# Designing a minibinder for a phage head-tail connector protein

The target is a phage head-tail connector protein from Thomasclavelia.

Target sequence: MTQGEMLKLLVPEITDDDISVLLELSKGVILNERYPFGEYPLNDLGETFIEDRYKEIQVQMCVEMYNRRGSEGEVQRNENGISRTYDTADISKALINRIIPKCEIL

Starting binder sequence: SEKKIQERLEEVRKIVERHGGSEEFYDENLEDAAKNPKGARLLIPVFEDFADSVKDPKKKRIVKKFIKRLEKKIAAQ

In silico complex, binder last:
Amino acid sequence: MTQGEMLKLLVPEITDDDISVLLELSKGVILNERYPFGEYPLNDLGETFIEDRYKEIQVQMCVEMYNRRGSEGEVQRNENGISRTYDTADISKALINRIIPKCEIL
Amino acid sequence: SEKKIQERLEEVRKIVERHGGSEEFYDENLEDAAKNPKGARLLIPVFEDFADSVKDPKKKRIVKKFIKRLEKKIAAQ
Repeated sequence: MTQGEMLKLLVPEITDDDISVLLELSKGVILNERYPFGEYPLNDLGETFIEDRYKEIQVQMCVEMYNRRGSEGEVQRNENGISRTYDTADISKALINRIIPKCEIL
Repeated sequence: SEKKIQERLEEVRKIVERHGGSEEFYDENLEDAAKNPKGARLLIPVFEDFADSVKDPKKKRIVKKFIKRLEKKIAAQ
């Protein structure tokens, strides 16, 4: 089951555009927590990636951001109706703390 | 540089405040920390300070165990 499929089950009203935004935001959060010194590993295509162990945590972060979005922050000016109300600060410290940071001094 | 090293050590102190009571945190970082004995020797005081400050005796034992394991690994190199 893909992360998008999991999100549609957990949040039946979610759109594909919301999924794309939420996965990108949560990816940044996970990578910054996992690699606090900015040394992100790359896959064979030269791209950053989320380790399998954190992909379900990523989905939970998306659900938290979706459920905690504020209607007062909704922006209607985007061309496809996507709201920009999502805030990574809405992700709980409990989820953040499940990411185990790499402590390389070098 | 000395300034860059101290800035990184301060960031590690913040990480240890959040994760330093977790056995999983230490299990994940032991081998990488041991790969660089010079870096590991810089890190040991950070973990010792946490061990001295943490009140939970279980967490204190976890970090002290890690320090001993790290010291043993870098001494064997």

All structures and binding outcomes here are computed predictions, untested by experiment.

## The loop and second helix

Q: Is binding lost with tryptophan in place of the binder's Glu24 and tyrosine in place of its Phe25?

A: Yes, predicted binding declines, so the starting design remains the running best. Both loop residues still touch target Ile100, but neutral Trp24 cannot keep the salt bridge to target Arg53, and Tyr25 loses target Cys103. Either replacement could be responsible.

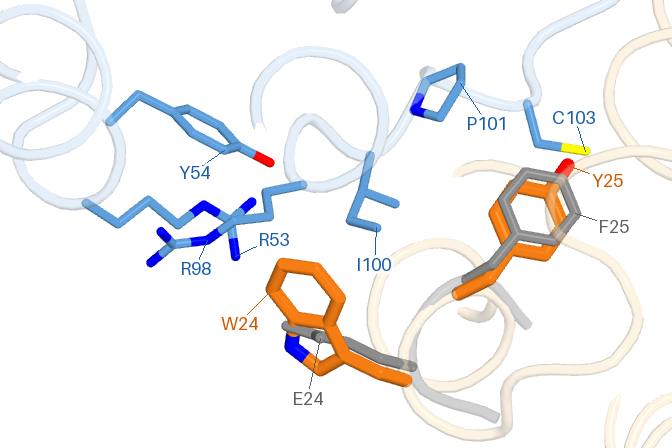
Tryptophan in place of Glu24 and tyrosine in place of Phe25 near target Arg53, Ile100 and Cys103, with old side chains gray, new ones orange and target residues blue. Only one of the repeated predictions is pictured each time, with dashes for its possible hydrogen bonds; the discussion ignores those that don't recur across predictions.

Q: Is isoleucine in place of Leu9, with aspartate in place of Asn29, harmful or helpful?

A: Very harmful, the prediction suggests, and the binder cannot be placed reliably. Leu9 normally rests against target Ile105, while Asn29 hydrogen-bonds to the backbone of target Pro101 and Cys103. Aspartate lacks asparagine's hydrogen-bond donor, which may be part of the trouble.

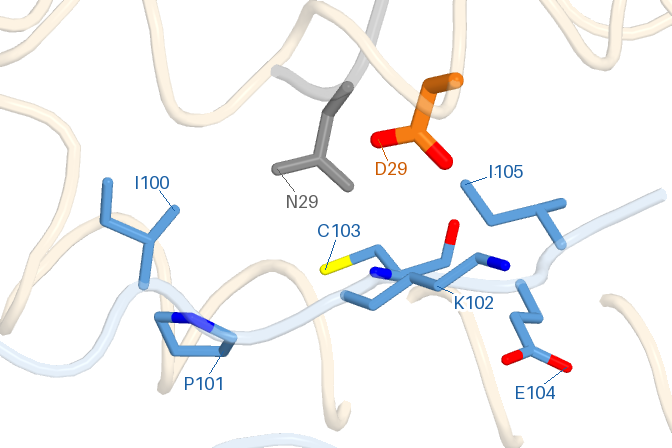
Aspartate in place of Asn29 beside target Pro101 and Cys103.

Q: Do serine in place of Tyr26, alanine in place of Asp32 and asparagine in place of Ala33 weaken the interaction?

A: Yes, the modelled interaction weakens greatly, leaving no dependable arrangement. Of the original residues, only Asp32 steadily engages the target, pairing with its Lys102 near its like-charged Glu104. The contacts do not reveal the cause.

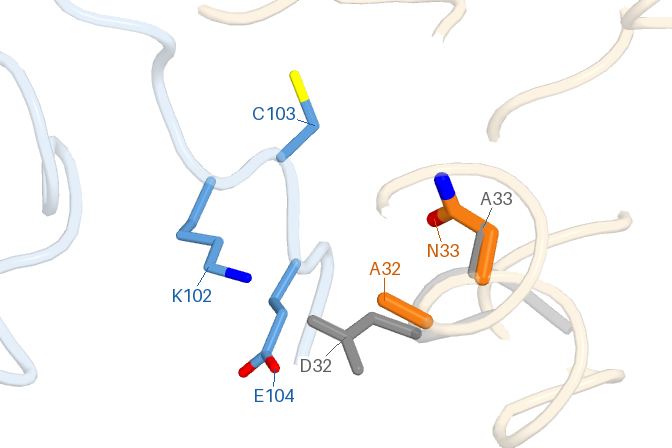
Alanine in place of Asp32 and asparagine in place of Ala33, overlaid on the earlier pose near target Lys102, Cys103 and Glu104.

## The first helix and its neighbors

Q: Is binding lost with leucine in place of Ile15 and lysines in place of Glu24 and Glu28?

A: Yes, computed binding declines. Leu15 keeps target Pro36 and Pro101 but loses target Phe37 and Cys103. The glutamates' salt bridges disappear, and although Lys28 pairs with target Glu51, it sits beside target Arg34 and Arg53, which probably repel it.

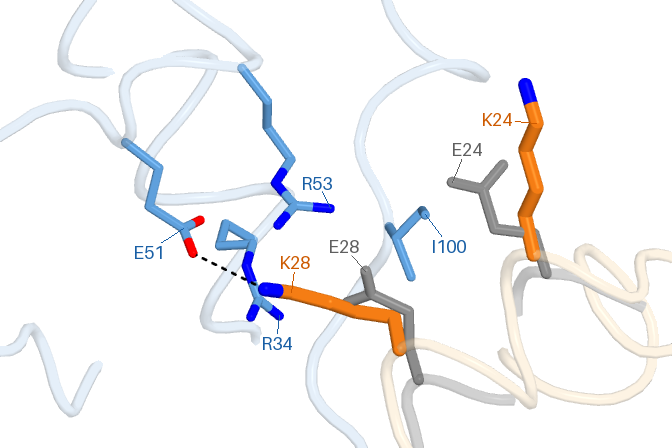
Lysines in place of Glu24 and Glu28 near target Arg34, Glu51 and Arg53.

Q: Are methionine in place of Ile5, leucine in place of Ile15 and arginine in place of Glu24 harmful or helpful?

A: Harmful, by prediction. Met5 gains contact with target Ile105, but Arg24 cannot pair with target Arg53, and Leu15 again misses target Phe37 and Cys103. Leucine branches farther from the backbone than isoleucine and may fit this patch less well.

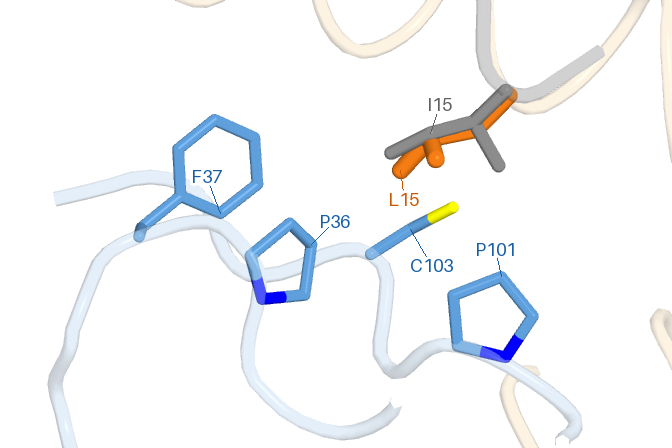
Leucine in place of Ile15 among target Pro36, Phe37, Pro101 and Cys103.

Q: Do lysine in place of Leu9, glutamate in place of Arg18 and asparagine in place of His19 weaken the interaction?

A: Yes, the predicted interaction is much weaker. Lys9 leaves target Ile105, Glu18 gives up the salt bridge to target Glu33 and hydrogen bond to target Asn97, and Asn19 retains only target Pro101. Both new charges seem ill suited, one replacing a hydrophobic contact and the other an acid's partner.

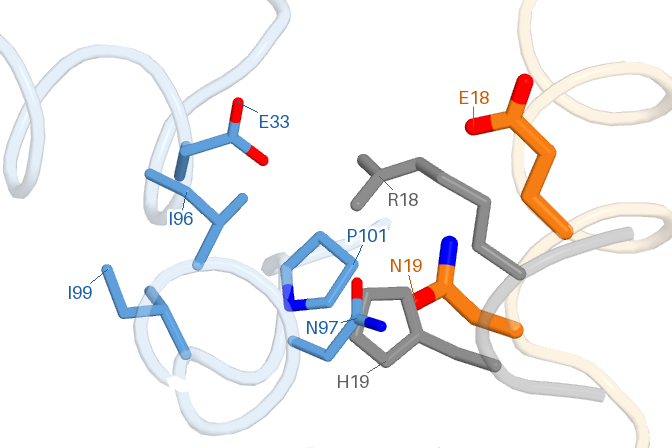
Glutamate in place of Arg18 and asparagine in place of His19 near target Glu33, Asn97 and Pro101.

Q: Is binding lost with alanine in place of Glu10, valine in place of Glu24 and asparagine in place of Ala33?

A: No, predicted binding improves, and this variant becomes the running best. Val24 keeps a hydrophobic contact with target Ile100 without the bridge to target Arg53, so that bridge appears dispensable. Asn33 now grazes target Cys103 and Glu104, while position 10 still has no steady partner. No single replacement can take the credit.

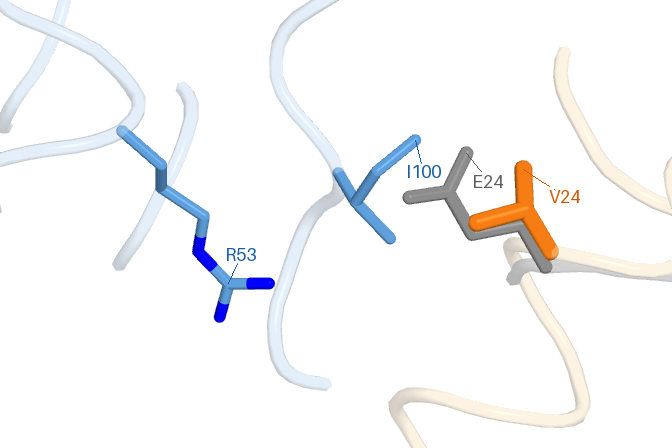
Valine in place of Glu24 beside target Arg53 and Ile100.

## The target's tail and charged patches

Q: Are aspartates in place of Asn36 and Leu43, with tryptophan in place of Lys38, harmful or helpful?

A: Very harmful, according to the model. Trp38 leans more fully on target Leu106, but Asp36 loses the hydrogen bond to that residue's backbone. In the third helix, Asp43 puts a charge against hydrophobic target Ile105, probably a costly exchange for leucine.

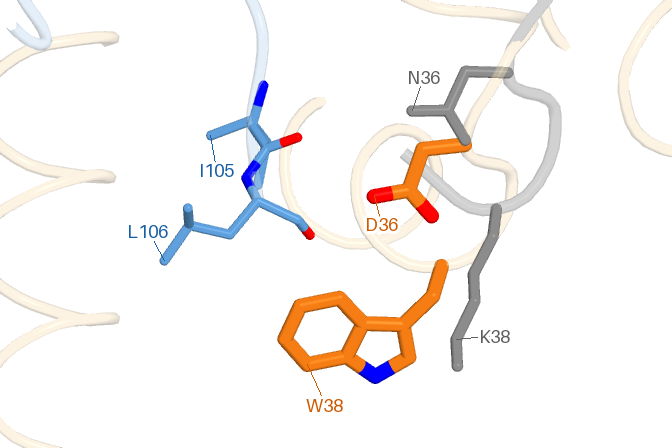
Aspartate in place of Asn36 and tryptophan in place of Lys38 near target Ile105 and Leu106.

Q: Do glutamines in place of Arg18 and Glu28, with arginine in place of Leu43, weaken the interaction?

A: Yes, the computed interaction weakens sharply, and no trustworthy complex emerges. Neutral glutamines cannot reproduce the salt bridges from Arg18 to target Glu33 or from Glu28 to target Arg34 and Arg53. Target Ile105 also loses a nonpolar partner, so several causes are plausible.

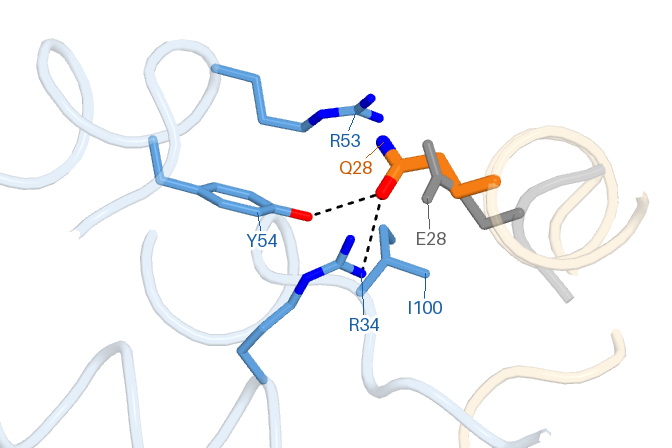
Glutamine in place of Glu28 near target Arg34 and Arg53.

Q: Is binding lost with arginine in place of His19 and alanine in place of Asp32?

A: No, the model predicts a gain, and both join the running best. Arg19 keeps histidine's contacts, adding a salt bridge to target Glu33 and hydrogen bonds to the backbone of target Ile96, Asn97 and Ile99. Ala32 sacrifices the bridge to target Lys102 but removes a negative charge beside target Glu104. Either change may help.

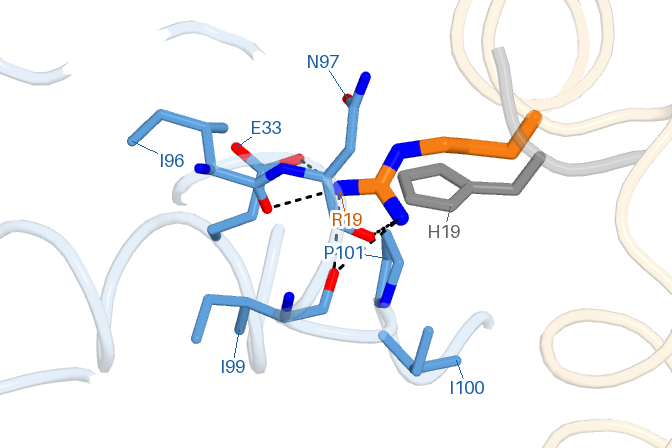
Arginine in place of His19 near target Glu33, Ile96, Asn97 and Ile99.

Q: Are phenylalanine in place of Ile15, tyrosine in place of Glu28 and tryptophan in place of Leu42 harmful or helpful?

A: Severely harmful, by prediction. Phe15 keeps the same partners, Tyr28 trades its salt bridges for a hydrogen bond to target Arg53, and Trp42 shifts from target Leu106 to Ile105. The binder's Arg18 and Arg19 both lose target Glu33, suggesting that the bulky rings disturb the wider fit.

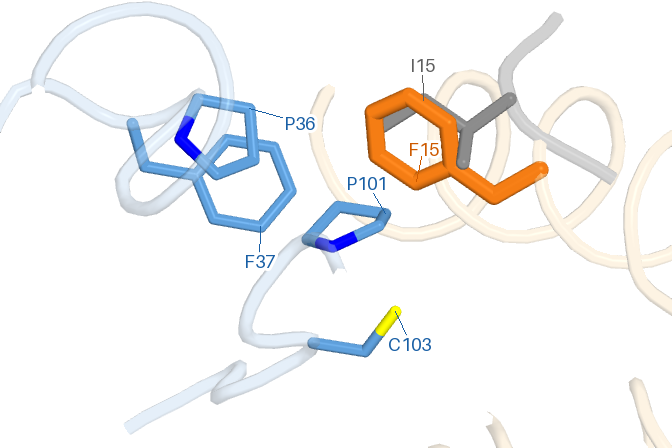
Phenylalanine in place of Ile15 near target Pro36, Pro101 and Cys103.

Q: Do glutamates in place of Gln6 and Lys38, with histidine in place of Arg19, weaken the interaction?

A: No, the predicted interaction is essentially unaffected, and the running best stays as it is. Position 6 has no steady partner either way, and Glu38 loosens contact with target Leu106. His19 loses arginine's salt bridge and backbone hydrogen bonds, so these may matter less than they seem to, unless the glutamates compensate.

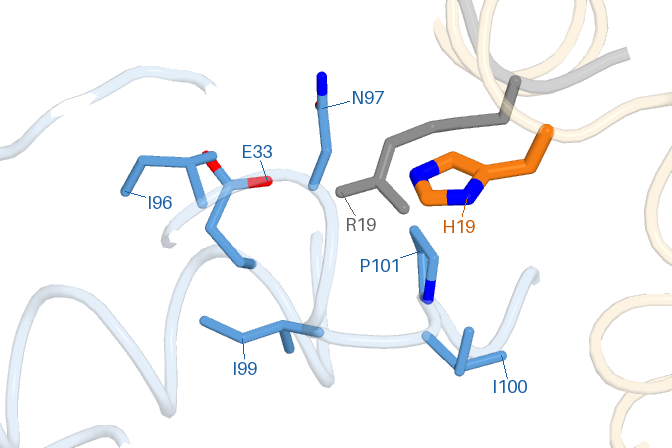
Histidine in place of Arg19 near target Glu33, Asn97 and Pro101.

## The hydrophobic surface and its rim

Q: Is binding lost with phenylalanine in place of Arg8, histidine in place of Glu28 and glutamine in place of Asn33?

A: Yes, expected binding falls steeply, and the binder's position becomes uncertain. The variant removes the charges that pair Arg8 with target Glu39 and Glu28 with the target's arginines. Longer glutamine may also misplace the hydrogen bond that Asn33 makes to the backbone of target Cys103.

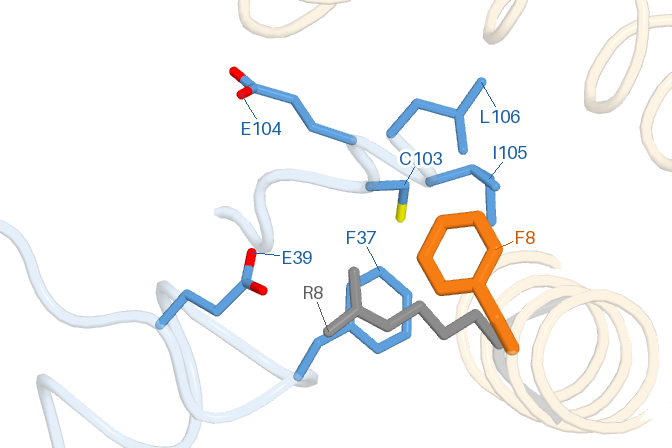
Phenylalanine in place of Arg8, overlaid on the earlier pose near target Phe37, Glu39 and Ile105.

Q: Are isoleucine in place of Phe25, histidine in place of Ala32 and valine in place of Gly39 harmful or helpful?

A: Harmful, the calculation suggests. His32 adds a hydrogen bond to the backbone of target Leu106, and Val39 settles against target Ile105 and Leu106. However, Ile25 loses target Ile100 and Cys103, and the binder's Asn36 and Leu42 lose their holds on target Leu106. The new contacts may displace better ones.

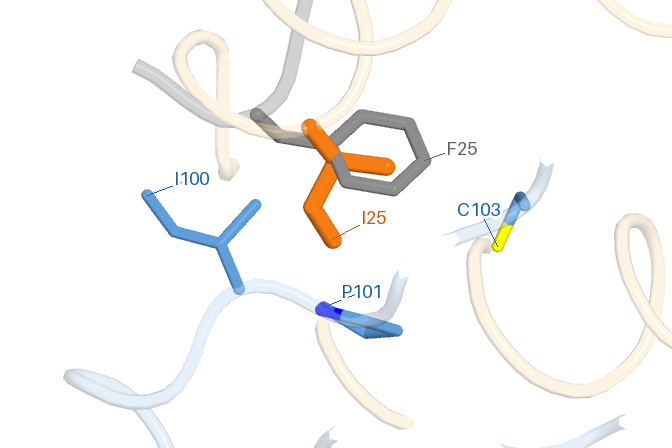
Isoleucine in place of Phe25 beside target Ile100, Pro101 and Cys103.

Q: Do tyrosine in place of Leu9, arginine in place of Phe25 and histidine in place of Ala32 weaken the interaction?

A: Yes, the modelled interaction is far weaker, with no reliable structure to inspect. In the running best, Leu9 meets target Ile105, Phe25 covers target Ile100, Pro101 and Cys103, and Ala32 touches target Glu104. Added bulk and charge probably suit this largely nonpolar stretch poorly.

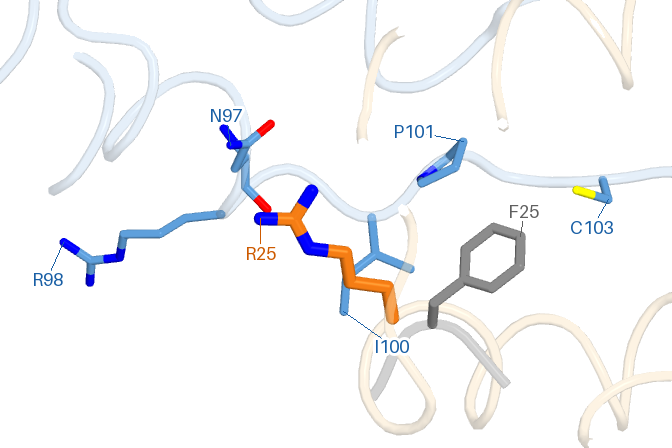
Arginine in place of Phe25 near target Ile100, Pro101 and Cys103.

Q: Is binding lost with isoleucine in place of Glu11, alanine in place of Glu23 and serine in place of Tyr26?

A: No, computed binding improves, and the running best takes all three. Ile11 reaches target Pro36 as well as Phe37, plausibly a better match for those nonpolar rings than glutamate. From loop positions that previously lacked steady partners, Ala23 meets target Ile100 and Ser26 brushes it. Their separate contributions are unknown.

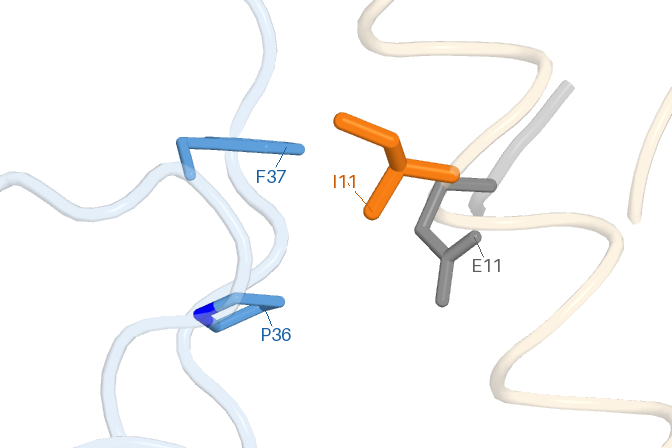
Isoleucine in place of Glu11 beside target Pro36 and Phe37.

Q: Is glutamate in place of Leu9, with arginine in place of Glu28, harmful or helpful?

A: Very harmful in the prediction, which finds no convincing fit. Target Ile105 is offered an acid instead of leucine, while target Arg34 and Arg53 are offered a like charge instead of their salt-bridge partner. Both mismatches may contribute.

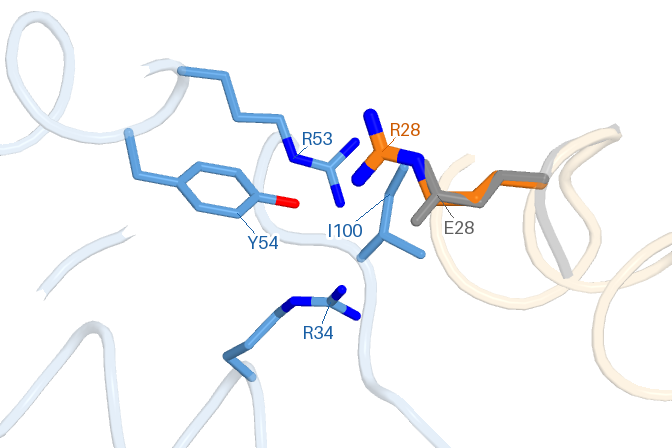
Arginine in place of Glu28, overlaid on the earlier pose near target Arg34 and Arg53.

Q: Do glutamate in place of Val24, isoleucine in place of Leu30 and aspartate in place of Ala32 weaken the interaction?

A: Yes, the predicted interaction weakens greatly. Glu24 only skims target Pro101, where valine sits snugly, and Asp32 leaves target Glu104 to pair with target Arg53. Position 30 has no steady partner either way. The binder's Ile11, Arg19 and Ala23 also lose contacts, hinting at a shift that the new salt bridge cannot repay.

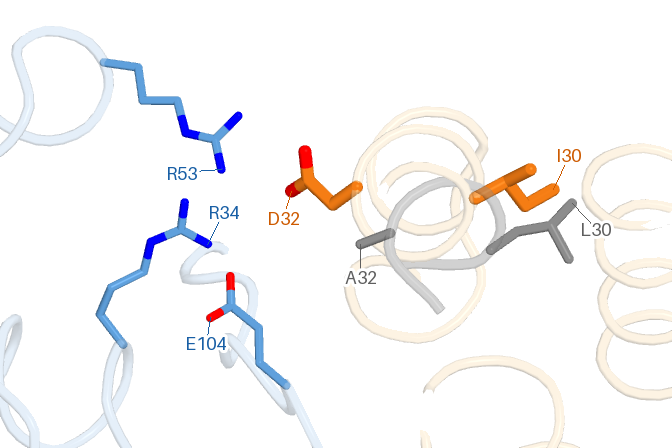
Aspartate in place of Ala32 and isoleucine in place of Leu30, with target Arg34, Arg53 and Glu104.

## The whole interface

The overall best is the variant that introduces Ile11, Ala23 and Ser26, carrying Ala10, Arg19, Val24, Ala32 and Asn33 forward. Its interface is confidently modelled, and it is predicted to bind far better than the start.

Final binder sequence: SEKKIQERLAIVRKIVERRGGSAVFSDENLEANAKNPKGARLLIPVFEDFADSVKDPKKKRIVKKFIKRLEKKIAAQ

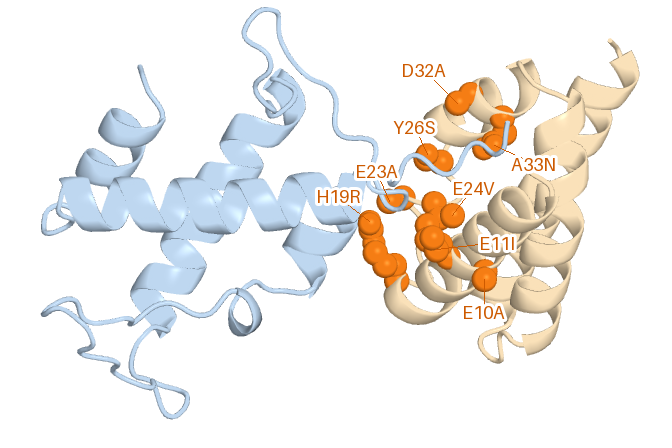
The final complex, with the target pale blue, the binder pale orange and side chains that differ from the start as orange spheres.

The predictions favor nonpolar side chains on the target's hydrophobic surface: Leu9 and Leu43 against target Ile105, Leu42 against target Leu106, and Ile11, Val12 and Ile15 across target Pro36, Phe37, Pro101 and Cys103. Small Ala23 and Val24 suit target Ile100 and Pro101, and neutral Ala32 suits target Glu104. Phe25 seems worth keeping, although it has no steady contact in the final model.

Around these, the predictions favor complementary charges: Glu28 for target Arg34 and Arg53, Arg8 for target Glu39, and Arg18 for target Glu33. Position 19 appears to accept arginine or histidine, while Asn29 and Asn36 supply hydrogen bonds to the target's backbone.

Because replacements always come in groups, each preference is an inference. Still, the predictions consistently argue against replacing Glu28, reshaping Ile15, or putting a charge at binder positions 9 and 43.